# Side-chain substitutions at the interface of a minibinder and a recombinase

The binder covered a surface of a Eubacteriales recombinase where β-strands lie beside helices. The strands offered aliphatic, aromatic and arginine side chains, while the helices led into a loop rich in acidic residues. All structures were modelled, and every verdict on binding came from a computed interface score, not an experiment.

Target sequence: MSENVHIQDKLADIQRKMNVPKSQYNKFGNYNYRNAEDILSEFKKYSSEYGLCLTINDEVLEIGGRIYVRATATLKSGAESISISGYAREAEKQKGMDEAQITGAASSYARKYALNGMFLLDDVKDPDTNEFADQQGRKNGDGQKNTSGNTKINQSHINSLRSMFQNKGIDESKVLIAYKIEKIEDLTISQYKGIFNNQKEMKERYGV

Starting binder, 75 residues: MDEKIREKAAELFKALKEYIAAGKKKEALKVAREIDGNPEYIEAYFDIQQEKHPGPDYDERTAREIARLRSLAAQ

Structure prediction before any mutation:
Amino acid sequence: MSENVHIQDKLADIQRKMNVPKSQYNKFGNYNYRNAEDILSEFKKYSSEYGLCLTINDEVLEIGGRIYVRATATLKSGAESISISGYAREAEKQKGMDEAQITGAASSYARKYALNGMFLLDDVKDPDTNEFADQQGRKNGDGQKNTSGNTKINQSHINSLRSMFQNKGIDESKVLIAYKIEKIEDLTISQYKGIFNNQKEMKERYGV
Amino acid sequence: MDEKIREKAAELFKALKEYIAAGKKKEALKVAREIDGNPEYIEAYFDIQQEKHPGPDYDERTAREIARLRSLAAQ
């Protein structure tokens, strides 16, 4: 019987401890995200302590006449390993992209999905549940608005703000006072964009 | 495309979710490995989810779901 910590136990412990906020912002789609570098940076805090090595390999698959990229993240601890694959299918054509850009985009997504899966960072619900149907219904009703700057922020925006405030050491209470609102839900899209575009100033003015 | 592949993919992903929920780790991992060995089930699952839950970003939702399920099965 081995009293050594097995790789599954190490991974589960890391999954409980990792904090990778969606600190990146895509202003064209008006959403926050985490990239692979954010995840890898957080993982490095644990890799030496747990004796872990992480690698990622891509392979291109043709399935049903369509191109998929399968990225496989492999976590190793001595002779033990765990591999998690992420799949992204190549768009047939995208406006403004050549074929190399399309394949590169699929690879980038597949790697992110594999890492998000490995460390259980995704908040996606099972689409076959009533919870997802409720969430999807609300998303179809609101989430695809090309919103004006006066529209109030949604829960996804709130989560991103709070993650950014925590990451940068910004005091939410001071922000609420400065914007003369009682709760974060009262921020507008315009104010949200302004906050994200001026994070250094927000820290200087409203730092913890 | 192939109806038998679609039926098998639906069966496998349903079983995977059920084994994960029940904490049956060995069974979940066995199913996950069968799916990994037969990428046609991955394509079928993307098509199934698009039909059941149409909307923007169905590819992203499905890709994230597969990676999450695979991770849960590996624990």

Binder helix 3 lay against the target's Leu61, Ile63, Tyr68, Tyr87 and Arg89, and helix 4 ran across the target's Ile84, Tyr113, Gly117 and Leu120. Each mutant was built from the running best and compared with it.

## The strand edge and the neighbouring helix

The first mutant, with histidine in place of Glu43 in helix 3, was far superior by the score. Glutamate had packed against target Ile63 and Tyr68 and hydrogen-bonded to the Gly64 backbone. Histidine kept that packing, added Gly64 and Arg66, and bonded to Tyr68 instead. A compact ring with polar nitrogens probably suited this partly hydrophobic edge. The binder also shifted, bringing its Phe46 against target Tyr87 and giving up salt bridges to target Asp126 and Asp128. This mutant became the running best.

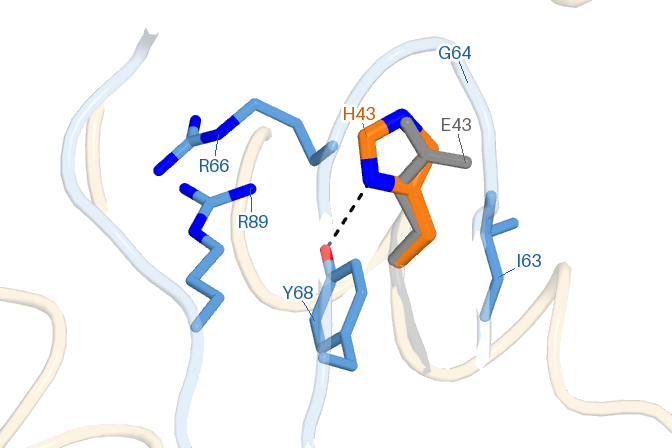
Histidine in place of Glu43 near target Ile63, Gly64, Arg66 and Tyr68, with the old side chain gray, the new one orange and target residues blue. The close-ups each come from a single predicted structure, whose polar contacts are dashed; the text goes by what most predictions agree on, which may be fewer bonds.

Methionine in place of Ala63, leucine in place of Ala67, tyrosine in place of Arg68 and histidine in place of Leu72, all in helix 4, gave a far inferior score. Met63 left target Tyr113 for Ala88 and Tyr109, while Leu67 pressed against Tyr113. Tyr68 of the binder met target Val124, and His72 exchanged target Leu120 for Asp122. The binder moved and lost packing at Phe46, Asp59 and Glu60. Bulk at the two alanine sites may have displaced the helix, although no substitution was isolated.

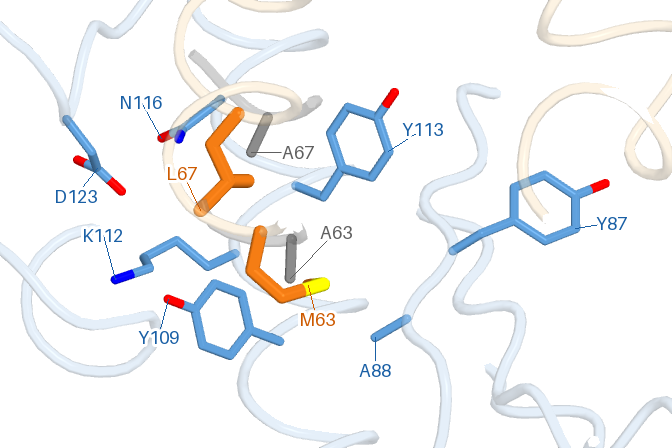
Leucine in place of Ala67 and methionine in place of Ala63, near target Ala88, Tyr109 and Tyr113.

## Helix 1 and the strand face

Serine in place of Ala9 left the score essentially unchanged. Neither side chain at this helix 1 position made steady contact with the target, and the alanine was retained.

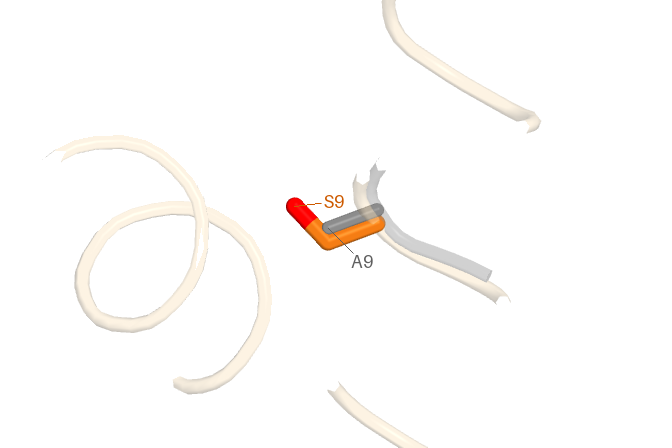
Serine in place of Ala9, with no target residue close enough to draw.

A mutant with tyrosine in place of Pro39, lysine in place of Glu40, arginine in place of His43 and glutamine in place of Ala67 was far inferior. No reliable complex was predicted, so its new contacts were unknown. Pro39 had rested on target Leu61, and His43 beside target Arg66, where another arginine might be repelled. Glu40 and Ala67 had only grazed the target.

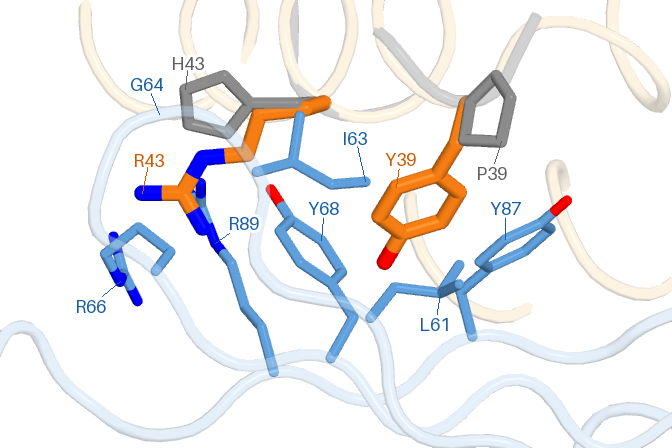
Arginine in place of His43 and tyrosine in place of Pro39, overlaid on the earlier pose near target Leu61, Ile63, Arg66 and Tyr68.

Methionine in place of Glu40, threonine in place of Ile42, aspartate in place of Glu60 and aspartate in place of Ser71 were also far inferior as a set, and the binder could not be placed with confidence. Ile42 and Glu60 had packed against target Tyr87 and Tyr113, respectively. Ser71 had sat against target Ile84 and bonded to the backbone of Gly117 and Met118. A carboxylate would plausibly fit that close site poorly, but its share of the loss was unresolved.

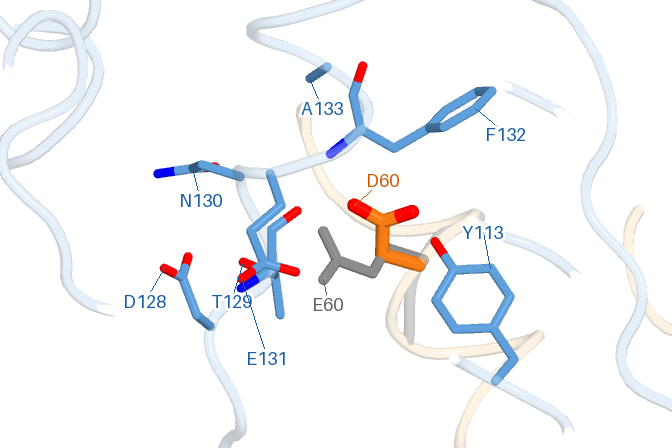
Aspartate in place of Glu60, overlaid on the earlier pose near target Tyr113 and Glu131.

With tyrosine in place of Phe46 in helix 3, the score was far inferior. Phenylalanine had lain among target Tyr68, Tyr87 and Arg89; tyrosine lost Tyr87 and formed no hydrogen bond to the target. The added hydroxyl may have lacked room or a partner, and small gains at binder Asp36 and Ala67 did not compensate.

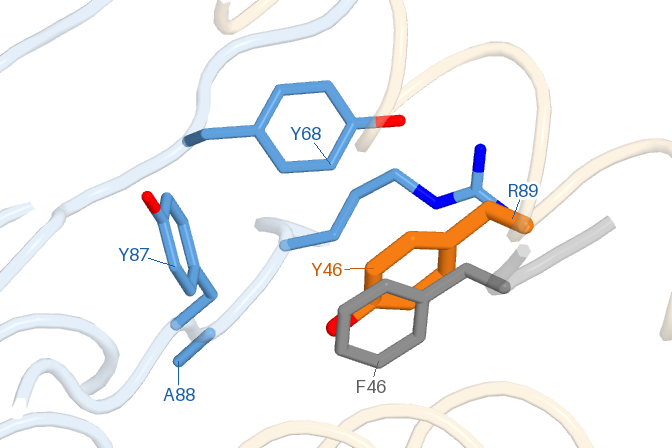
Tyrosine in place of Phe46, beside target Tyr68, Tyr87 and Arg89.

## The loop before helix 4 and the face of Tyr113

The score could hardly distinguish serine in place of Asp57 from the running best, which was kept. Neither residue at this loop position steadily touched the target. In the shifted pose, binder Arg64 lost its salt bridge to target Asp122, which suggested that this pairing was dispensable.

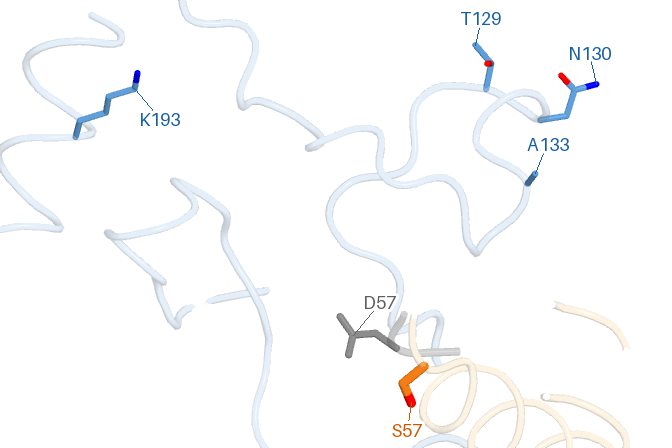
Serine in place of Asp57, with target Thr129, Asn130, Ala133 and Lys193.

Glutamate in place of Pro39, arginine in place of Pro56, glutamine in place of Glu60 and valine in place of Arg61 made a far inferior mutant with no dependable pose. Pro56 and Arg61 had lacked steady target contacts, whereas Pro39 and Glu60 had packed against target Leu61 and Tyr113. Charge beside the leucine, or the loss of two backbone-restraining prolines, could have contributed.

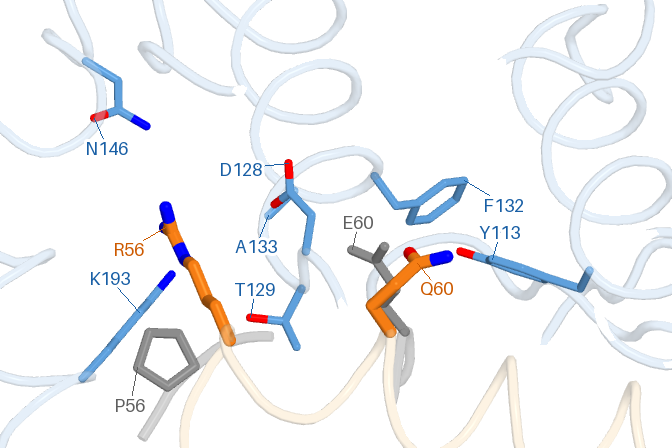
Glutamine in place of Glu60 and arginine in place of Pro56, overlaid on the earlier pose near target Tyr113, Asp128 and Phe132.

Threonine in place of Ala67 was inferior by the score. Alanine had brushed target Ile84, Ser85, Tyr113 and Gly117, while threonine packed against Gly86 and Tyr113. The binder meanwhile lost the same packing at Phe46, Asp59 and Glu60 as in the mutant containing Leu67. This suggested a tight site, where a larger side chain made local contacts at its neighbours' expense.

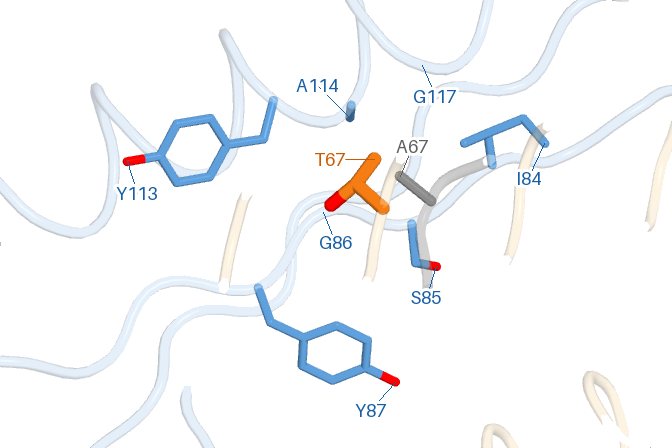
Threonine in place of Ala67, near target Gly86, Tyr113 and Gly117.

## Helices 3 and 4 across the shared surface

Histidine in place of Phe46, proline in place of Arg64, histidine in place of Arg70 and valine in place of Ala74 together scored as far inferior, leaving the pose uncertain. Phe46 had supplied nonpolar packing, and Arg64 had contacted target Tyr113, Asp122 and Glu131. Binder Arg70 had lain on target Ile84, which Ala74 only grazed. Proline within helix 4 probably disturbed its backbone, though the other substitutions may also have mattered.

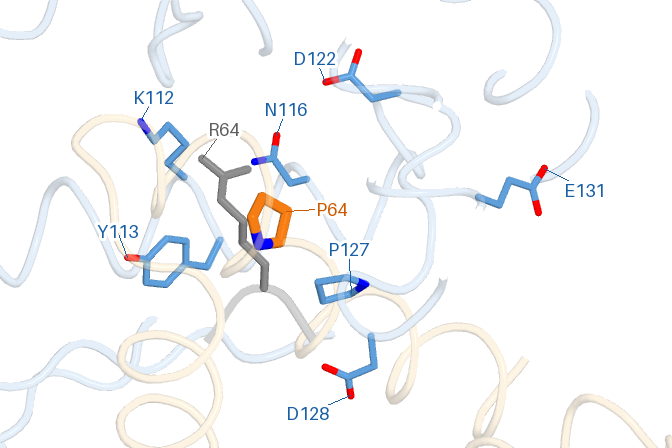
Proline in place of Arg64, near target Lys112, Tyr113, Asp122 and Glu131.

The mutant carrying leucine in place of Phe46, isoleucine in place of Asp57, lysine in place of Leu72 and valine in place of Gln75 was far inferior and yielded no trustworthy complex. It removed the ring beside target Tyr68 and Tyr87, put charge where leucine had met target Leu120, and removed the amide that had bonded to target Gln15. The earlier contacts could not identify which mattered most.

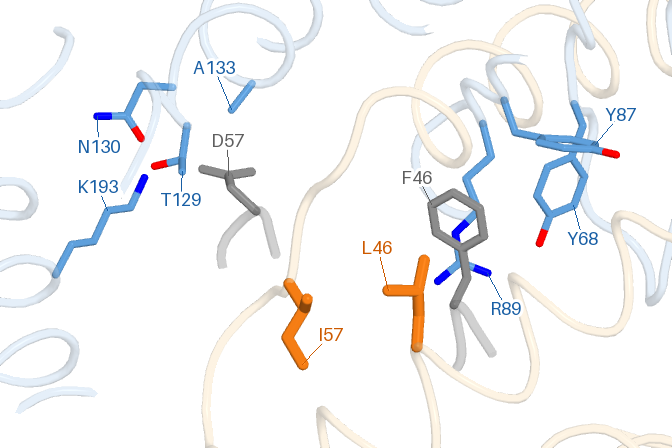
Isoleucine in place of Asp57 and leucine in place of Phe46, overlaid on the earlier pose with target Tyr68, Tyr87, Arg89 and Asn130.

Methionine in place of Phe46, lysine in place of Arg61, glycine in place of Ala63 and asparagine in place of Arg64 proved superior by the score. Asn64 kept the packing on target Tyr113 and traded salt bridges for a hydrogen bond to target Asn116, also removing a positive charge near target Lys112. Met46 packed only against target Tyr68, so losing Tyr87 could not by itself explain the earlier tyrosine result. Gly63 scarcely touched the target, and Lys61 made no steady contact. The shifted binder also reached target Ser190 and Gln191. Credit could not be divided, and all four substitutions entered the running best.

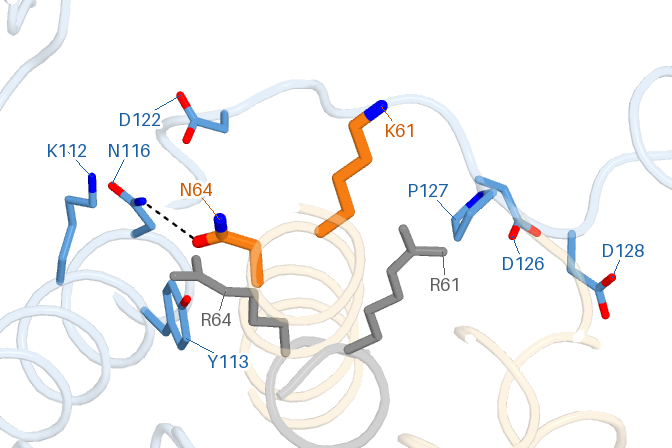
Asparagine in place of Arg64 and lysine in place of Arg61, near target Lys112, Tyr113, Asn116 and Asp122.

## The end of helix 4 and the strands

Phenylalanine in place of Arg70 gave a superior score. The arginine had by then only brushed target Ile84, whereas the ring packed against target Ser85 and Tyr87, probably covering the strand more effectively. As the pose shifted, binder Asp36 gained a salt bridge and a backbone hydrogen bond to the target's own Arg70, plus a bond to its Ser85. The contacts with target Ser190 and Gln191 disappeared. The substitution was carried forward.

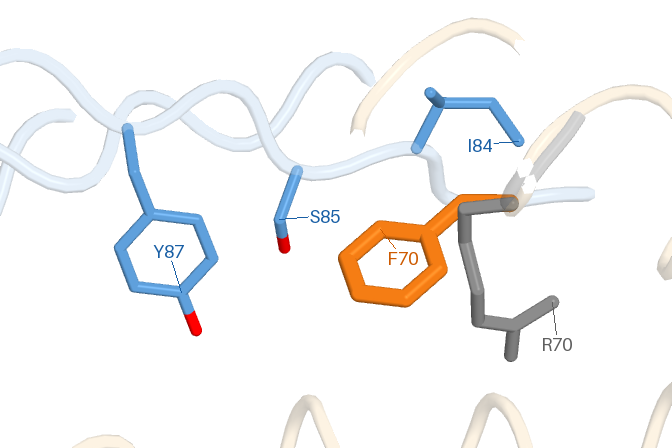
Phenylalanine in place of Arg70, beside target Ile84, Ser85 and Tyr87.

Serine in place of Ala74 was about level with the running best and was not adopted. Both small side chains merely skimmed target Gln8, Ile82 and Ile84, and the hydroxyl gained no hydrogen bond to the target.

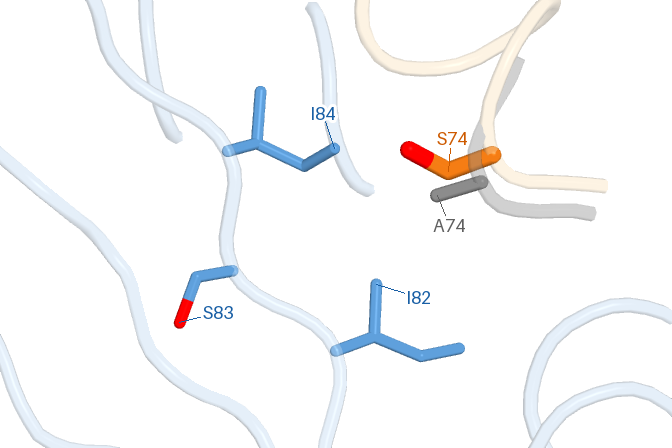
Serine in place of Ala74, near target Ile82, Ser83 and Ile84.

Tyrosine in place of His43, tryptophan in place of Asp59, glutamine in place of Phe70 and asparagine in place of Gln75 produced a far inferior mutant. Tyr43 kept target Ile63 and Tyr68 but lost the hydrogen bond and the packing on Gly64 and Arg66. Trp59 touched target Arg89 without the former salt bridge. Gln70 left target Tyr87 for Ile84 and the Ser85 backbone, and Asn75 bonded to target Gln15. New salt bridges, including those to target Asp126 and Asp128, apparently could not offset the combined losses along the strands.

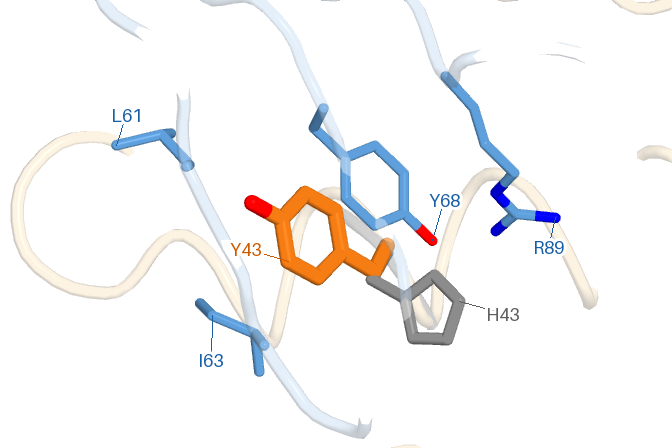
Tyrosine in place of His43, with target Leu61, Ile63, Tyr68 and Arg89.

## Requirements of the target surface

The best design overall differed from the start at His43, Met46, Lys61, Gly63, Asn64 and Phe70. It was far superior by the score, and its interface was predicted with confidence.

Final sequence: MDEKIREKAAELFKALKEYIAAGKKKEALKVAREIDGNPEYIHAYMDIQQEKHPGPDYDEKTGNEIARLFSLAAQ

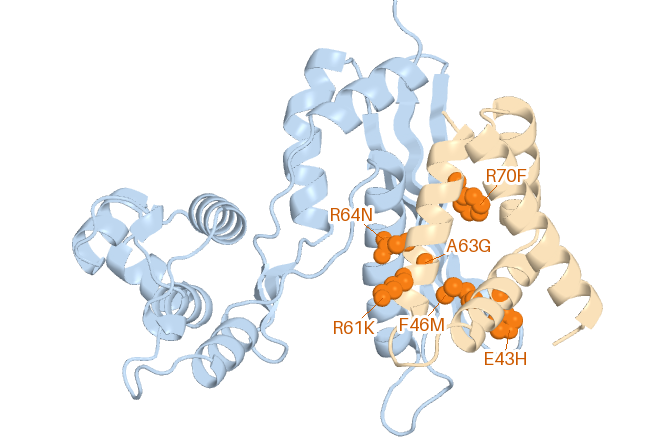
The final complex, with the target pale blue, the binder pale orange and the side chains that differ from the start as orange spheres.

Along the strands, the predictions favored a compact hydrogen-bonding ring at binder position 43, against target Ile63 and Tyr68, and an aromatic ring at 70, against target Ser85 and Tyr87. Position 46 accommodated phenylalanine or, alongside other substitutions, methionine. Binder Pro39 and Ile42 supplied further packing, while Asp36 paired with target Arg70, and Asp47 and Asp59 with target Arg89.

Near target Tyr113 and Gly117, the favored design had small residues at 63, 67 and 71, with Glu60 packing on the tyrosine, a neutral amide at 64 bonding to target Asn116 and Asp123, and Leu72 covering target Leu120. The predictions argued most directly against tyrosine at 46 and threonine at 67. Evidence against bulk at 63, proline at 64 and charge at 39, 71 or 72 came only from combined mutants. Overall, they favored close fit to the strands and the adjoining helix over salt bridges to the acidic loop.